The target was the Type IV secretion protein Rh from Paenibacillus, possibly a single domain of it: MVKATGEGKTVTYSYNGDGLLYERTEGDQTIRYYYDEEAKLIAEAQVTSGKAELTYAYFYDLYGQLWARQDKQTGKLEYYQLNGHGDVVGLVDEVKF

The starting binder was a nanobody of 124 residues: QVQLVESGGGLVQAGGSLRLSCAASGRTYRILLTGWFRQAPGKEREFVAAIYWLDGNSYYADSVKGRFTISRDNAKNTVYLQMNSLKPEDTAVYYCAAKKLIPTSSGSYTEDYWGQGTQVTVSS

Structure prediction before any mutation:
Amino acid sequence: MVKATGEGKTVTYSYNGDGLLYERTEGDQTIRYYYDEEAKLIAEAQVTSGKAELTYAYFYDLYGQLWARQDKQTGKLEYYQLNGHGDVVGLVDEVKF
Amino acid sequence: QVQLVESGGGLVQAGGSLRLSCAASGRTYRILLTGWFRQAPGKEREFVAAIYWLDGNSYYADSVKGRFTISRDNAKNTVYLQMNSLKPEDTAVYYCAAKKLIPTSSGSYTEDYWGQGTQVTVSS
Repeated sequence: MVKATGEGKTVTYSYNGDGLLYERTEGDQTIRYYYDEEAKLIAEAQVTSGKAELTYAYFYDLYGQLWARQDKQTGKLEYYQLNGHGDVVGLVDEVKF
Repeated sequence: QVQLVESGGGLVQAGGSLRLSCAASGRTYRILLTGWFRQAPGKEREFVAAIYWLDGNSYYADSVKGRFTISRDNAKNTVYLQMNSLKPEDTAVYYCAAKKLIPTSSGSYTEDYWGQGTQVTVSS
């Protein structure tokens, strides 16, 4: 476990066996991170009393580019707006016909 | 390019059932949702149902709620419309549509793709 402390604030980090960030705790808020076999971030969870509750899921296209996320509490889908270089420049709310 | 091919249309008696299929091919990555529209002779095309590819959430026109079910098979890039309790007023050409996210140099927009349609005729 690694600690980083600034004035009036402590953040702790833990890492999984592959060296990827596993949990981040700031105050009483703990976030757990989940990865696919290619080490891409695919989900986040809020951890309360050792129980994880998913907060976001992340989706990638066939070329590995992040293109959508889902709020797991509401089910809402948001799509990333990309520029011509593939950089995320915004989020677009769920699209309908 | 996304190509959409509908199948499963035909003639059926009132109260019967049909299942429509919409197979997508080509550059199908980043399809956001696929849906069905229909157009009867002399009428404007109307929305029927849609389903999101990522999570399978779906929504329906009021006129078909409880009778029609939209579903997906992502492994086959295919969306289905199960039509039950069919009525003569369901007679129409049914079109499959897909909305895809298209990145550009200045951002992203969506683009719609349409199939050629399949006739559904419900006799009384």

The site was a surface of strands and adjoining loops, rich in aromatic and aliphatic side chains. The binder's CDR1 lay against the target's Asp61, Leu62, Tyr63, Trp67 and Tyr79, CDR2 covered Phe59 and Leu77, and CDR3 reached Gln81 and Leu82. Residues from all three loops and the framework surrounded the target's Phe97. Numbering is sequential along each chain.

All structures and effects on binding described here were predicted by computer, not measured in a laboratory. Each mutant was compared with its parent, the best design up to that point.

## Leu32 to Ile

With Leu32 changed to Ile, the binder ranked above its parent in predicted binding. This CDR1 leucine had rested on the target's Trp67, Tyr79 and Val95, and isoleucine kept only Tyr79 and Val95. The binder's Leu101 now reached Trp67 and Tyr79, although its Arg30 lost a hydrogen bond to the target's Gln65. Branching nearer the backbone may have made room for CDR3. Ile32 was carried forward.

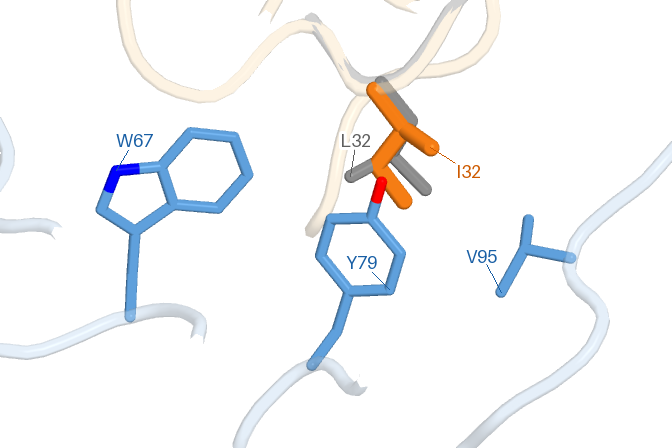
Leu32 to Ile beside Trp67, Tyr79 and Val95, with the old side chain gray, the new one orange and target residues blue. Only one of the repeated predictions is pictured each time, with dashes for its possible hydrogen bonds; only those that persist from model to model count as bonds in the text.

## Ile31 to Leu

The model estimated that changing Ile31 to Leu diminished binding. Either side chain at this CDR1 position only grazed the target's Trp67, but the binder's Lys99 lost contact with the target's Val95 in the mutant. The effect was probably indirect, perhaps through loop shape. Ile31 stayed.

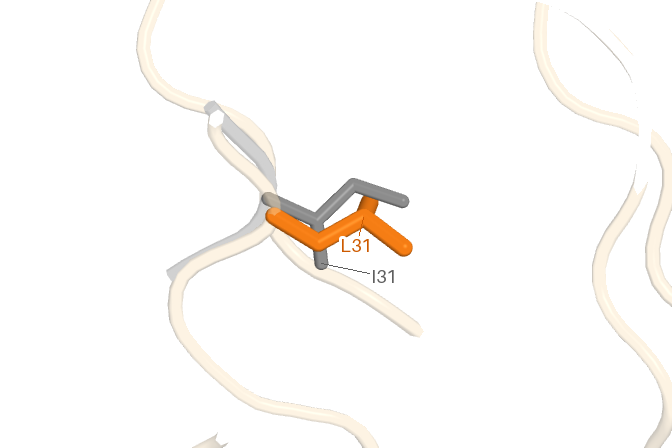
Ile31 to Leu, with no target residue near enough to be drawn.

## Asp55 to Asn

The Asp55 to Asn mutant was predicted to bind more loosely. In CDR2, aspartate had formed a hydrogen bond with the target's Gln70. Asparagine still touched the target's Leu77 but bonded to the backbone of Gly75 instead, apparently a poorer exchange. Asp55 was retained.

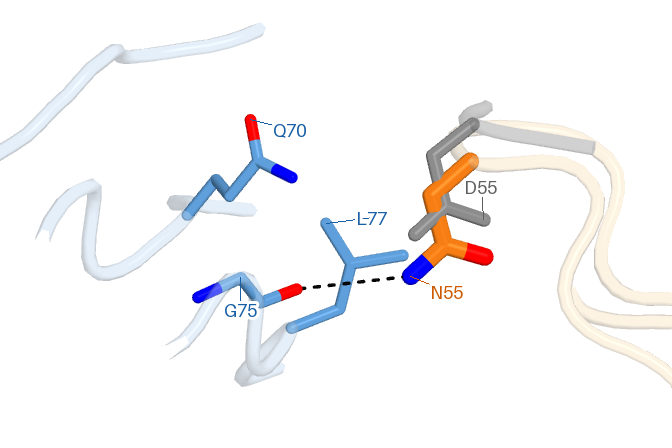
Asp55 to Asn near the target's Gln70, Gly75 and Leu77.

## Arg30 to Gln

Changing Arg30 to Gln amounted to a downgrade in predicted binding. The CDR1 arginine had lain against the target's Trp67 and Asp61, forming a salt bridge with the latter. Glutamine kept the Trp67 contact and hydrogen-bonded to Asp61, but a neutral amide seemed unable to replace the charge pairing. The parent stood.

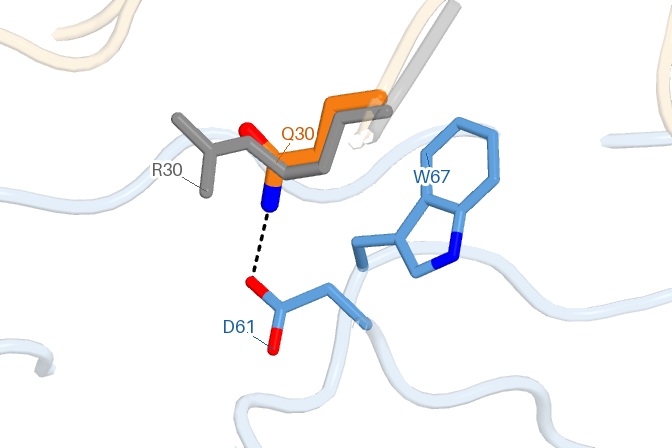
Arg30 to Gln beside the target's Asp61 and Trp67.

## Tyr52 to Met

Computed affinity decreased when Tyr52 became Met. The CDR2 tyrosine had both packed against the target's Leu77 and hydrogen-bonded to the backbone of Val95. Methionine preserved the packing but had no hydroxyl to offer, and the missing bond probably contributed to the decline. Tyr52 was kept.

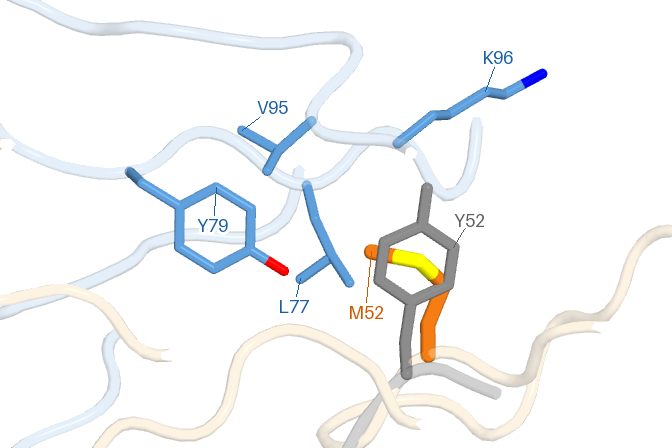
Tyr52 to Met among the target's Leu77, Tyr79, Val95 and Lys96.

## Ser105 to Gly

With Ser105 changed to Gly, predicted binding rose above the parent's. Neither the parent's serine nor the glycine held a steady contact with the target, so contacts did not explain the gain. Glycine permits backbone angles that other residues resist, which may have eased CDR3. This mutant became the parent.

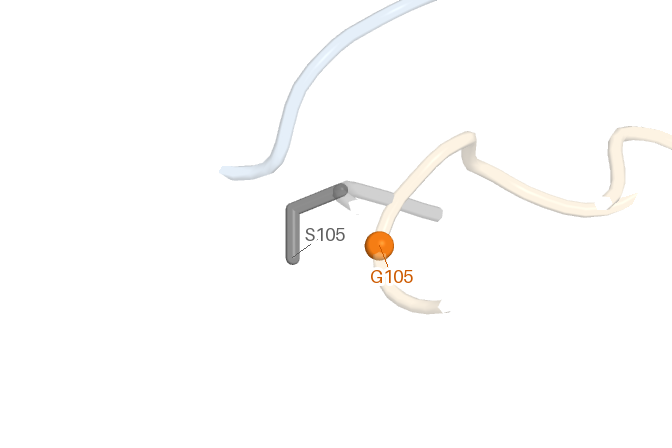
Ser105 to Gly, with no target residue close enough to appear.

## Leu54 to Val

By the model's estimate, changing Leu54 to Val left binding about the same. Both CDR2 side chains nestled against the target's Phe59, Trp67 and Leu77, and the mutant added a contact between the binder's Thr104 and the target's Gln81. This hydrophobic patch appeared to accept either size. With no clear gain, Leu54 remained.

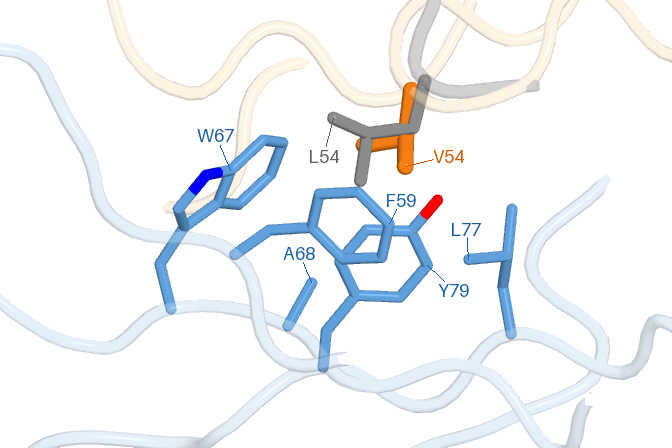
Leu54 to Val against the target's Phe59, Trp67, Ala68, Leu77 and Tyr79.

## Leu33 to Ala

The Leu33 to Ala mutant was predicted to bind far more loosely. Alanine still touched the target's Phe97 from CDR1, but the binder's Phe47 no longer did. The binder's Tyr59 also lost its contact with the target's Lys96 and its hydrogen bond to the Phe97 backbone. Leucine's bulk probably kept Phe97 seated against these other residues, and it was retained.

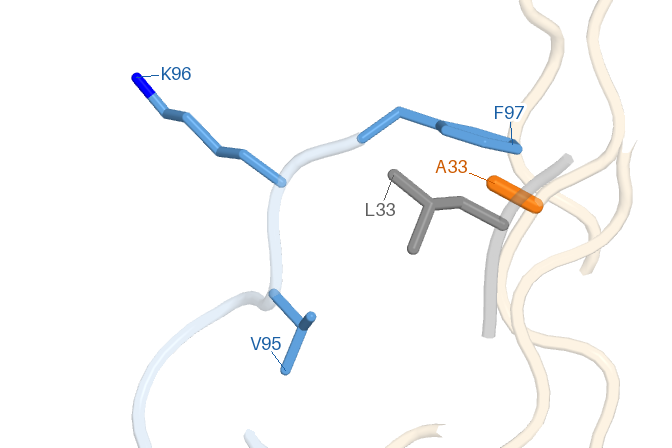
Leu33 to Ala beside the target's Val95, Lys96 and Phe97.

## Thr104 to Ser

Changing Thr104 to Ser was a large downgrade in predicted binding. The backbone hydrogen bond from this CDR3 position moved from the target's Leu82 to Gly84. The binder's Pro103 gained contact with Leu82 and its Ser108 bonded to the backbones of Tyr80 and Leu82, while its Tyr109 left the target's Val92.

Threonine's extra methyl group may have held the loop in a more favorable register, a loss the new contacts did not offset. Thr104 stayed.

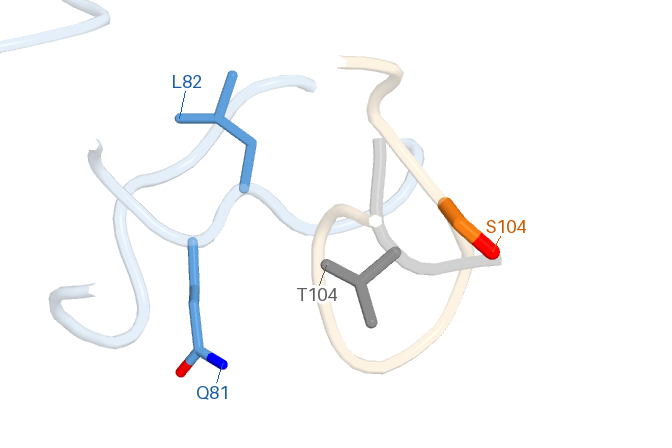
Thr104 to Ser near the target's Gln81 and Leu82.

## Arg30 to Gln with Gly105 present

Computed affinity decreased when Arg30 was changed to Gln in the parent carrying Gly105. Glutamine touched the target's Asp61 and Trp67 and hydrogen-bonded to Asp61, but again the salt bridge was gone. The binder's Thr104 also lost its backbone bond to the target's Leu82. The repeated result suggested that the charge mattered, and Arg30 was kept.

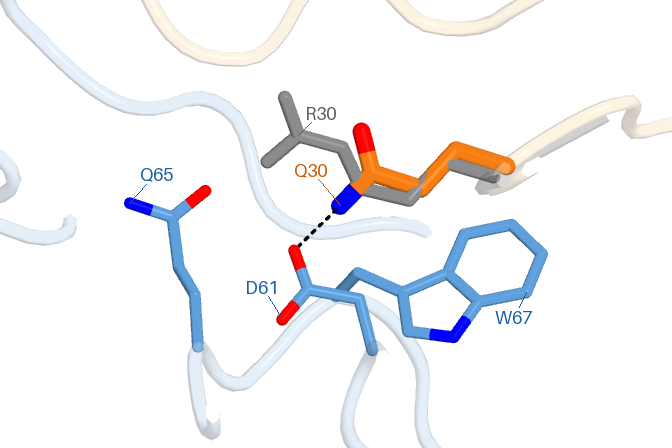
Arg30 to Gln near the target's Asp61, Gln65 and Trp67.

## Tyr29 to Lys

With Tyr29 changed to Lys, the binder ranked far below its parent in predicted binding. The CDR1 ring had lain against the target's Leu62 and Tyr63. The mutant could not be placed on the target reliably, so its contacts were unknown. A flexible, charged side chain was plausibly a poor partner for this hydrophobic loop. The mutation was dropped.

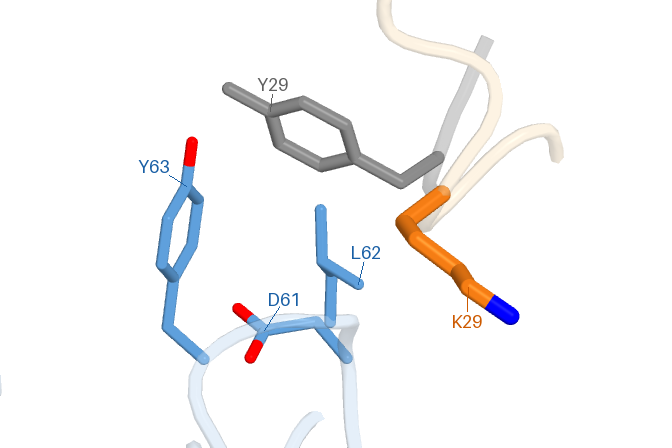
Tyr29 to Lys by the target's Asp61, Leu62 and Tyr63.

## Ile32 to Leu

The model estimated that returning Ile32 to Leu greatly diminished binding. Leucine regained the target's Trp67 alongside Tyr79 and Val95. However, the binder's Leu101 lost both Trp67 and Tyr79, and its Thr104 lost the backbone bond to the target's Leu82. This reversal supported the idea that leucine here crowded out CDR3. Ile32 remained.

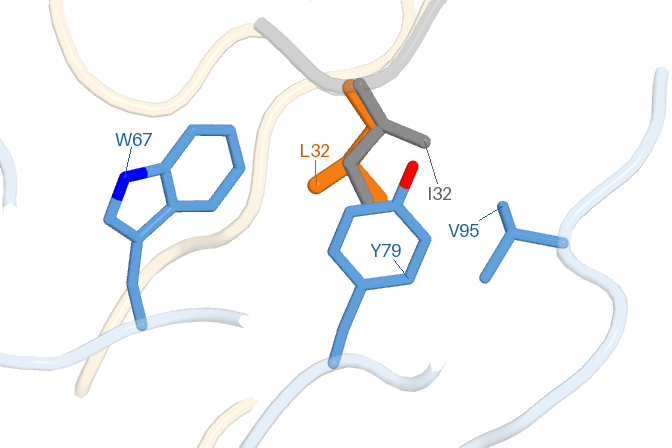
Ile32 to Leu against the target's Trp67, Tyr79 and Val95.

## Leu101 to Trp

The Leu101 to Trp mutant was predicted to bind more tightly. The CDR3 leucine had touched the target's Trp67 and Tyr79. Tryptophan kept these, extended to Tyr80, Gln81 and Val92, and hydrogen-bonded to the Tyr80 backbone. Its broad ring, with an NH donor, seemed well suited to this stretch of strand.

The loop also adjusted. The binder's Pro103 took over from Thr104 the backbone bond to the target's Leu82, and both packed against that residue, while the binder's Tyr109 left Val92. Trp101 was carried forward.

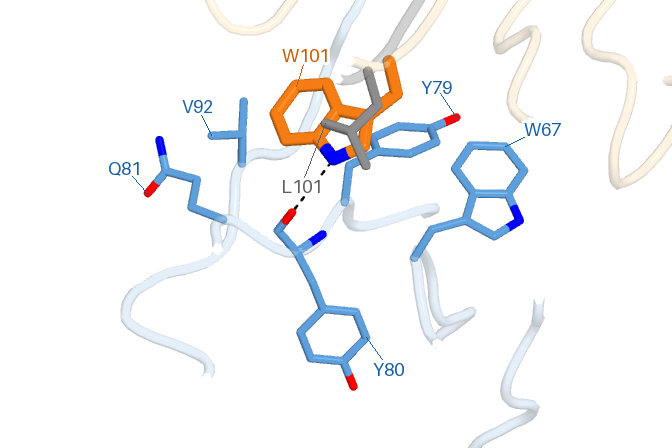
Leu101 to Trp among the target's Trp67, Tyr79, Tyr80, Gln81 and Val92.

## Asp55 to Met

Changing Asp55 to Met counted as a downgrade in predicted binding. Methionine lay against the target's Gln70 and Leu77 but gave up the hydrogen bond to Gln70, and the binder's Tyr52 lost its own contact with Leu77. Nonpolar packing apparently did not compensate. Asp55 stayed.

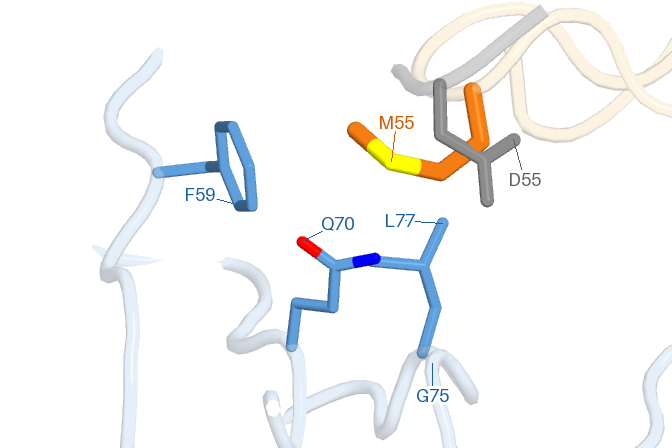
Asp55 to Met near the target's Phe59, Gln70, Gly75 and Leu77.

## Tyr29 to Phe

Computed affinity was roughly maintained when Tyr29 became Phe. Phenylalanine kept the contacts with the target's Leu62 and Tyr63, losing only the one tyrosine made with Asp61 in this parent. Together with the lysine result, this suggested that the ring mattered and its hydroxyl added little. The parent was unchanged.

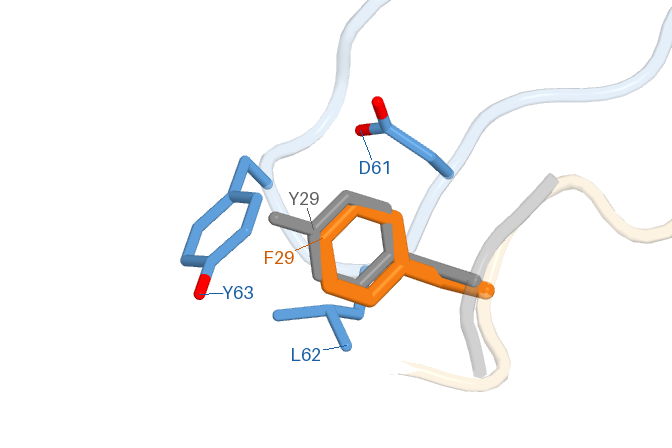
Tyr29 to Phe beside the target's Asp61, Leu62 and Tyr63.

## Asp55 to Thr

With Asp55 changed to Thr, predicted binding fell below the parent's. Threonine touched the target's Leu77 but made no hydrogen bond to Gln70. Asparagine, methionine and threonine had all lost that bond and the negative charge, so either or both could explain the preference for aspartate. Asp55 was kept.

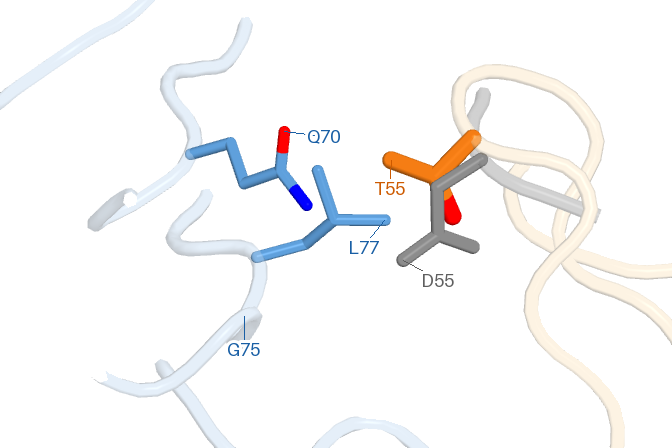
Asp55 to Thr near the target's Gln70, Gly75 and Leu77.

## What the predictions favored

The best design combined Leu32 to Ile, Ser105 to Gly and Leu101 to Trp. It ranked far above the starting binder in predicted binding, with a confidently modelled interface.

Its sequence was: QVQLVESGGGLVQAGGSLRLSCAASGRTYRIILTGWFRQAPGKEREFVAAIYWLDGNSYYADSVKGRFTISRDNAKNTVYLQMNSLKPEDTAVYYCAAKKWIPTGSGSYTEDYWGQGTQVTVSS

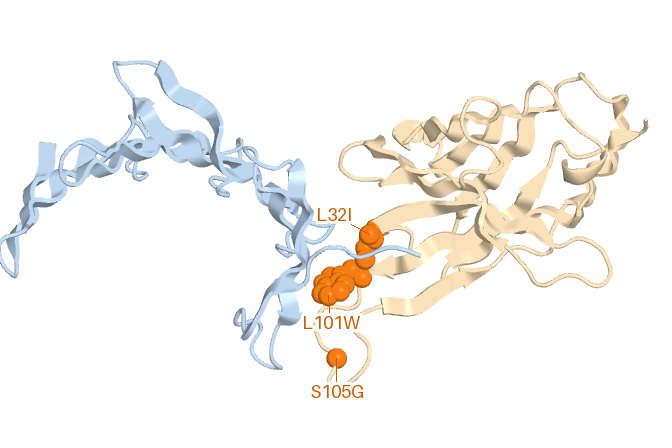
The final complex, with the target pale blue, the binder pale orange and side chains that differ from the start as orange spheres.

The predictions favored a binder that covered the target's hydrophobic surface with well-fitted side chains. Tryptophan at binder position 101 spanned the target's Trp67, Tyr79 and neighboring strand residues, with isoleucine at 32 apparently leaving room for CDR3. The binder's Leu33, with Phe37, Phe47, Ala50, Ala97 and Lys99, enclosed the target's Phe97. Position 29 suited an aromatic ring against the target's Leu62 and Tyr63, while 54 accepted leucine or valine.

The favored polar partners were the binder's Arg30 for the target's Asp61, Asp55 for Gln70, and Tyr52 for the Val95 backbone. The binder's Ile31, Thr104 and Gly105 probably helped through loop shape. The predictions argued against removing those charges or hydrogen bonds, shrinking Leu33 or Thr104, and placing lysine at 29 or leucine at 31 or 32.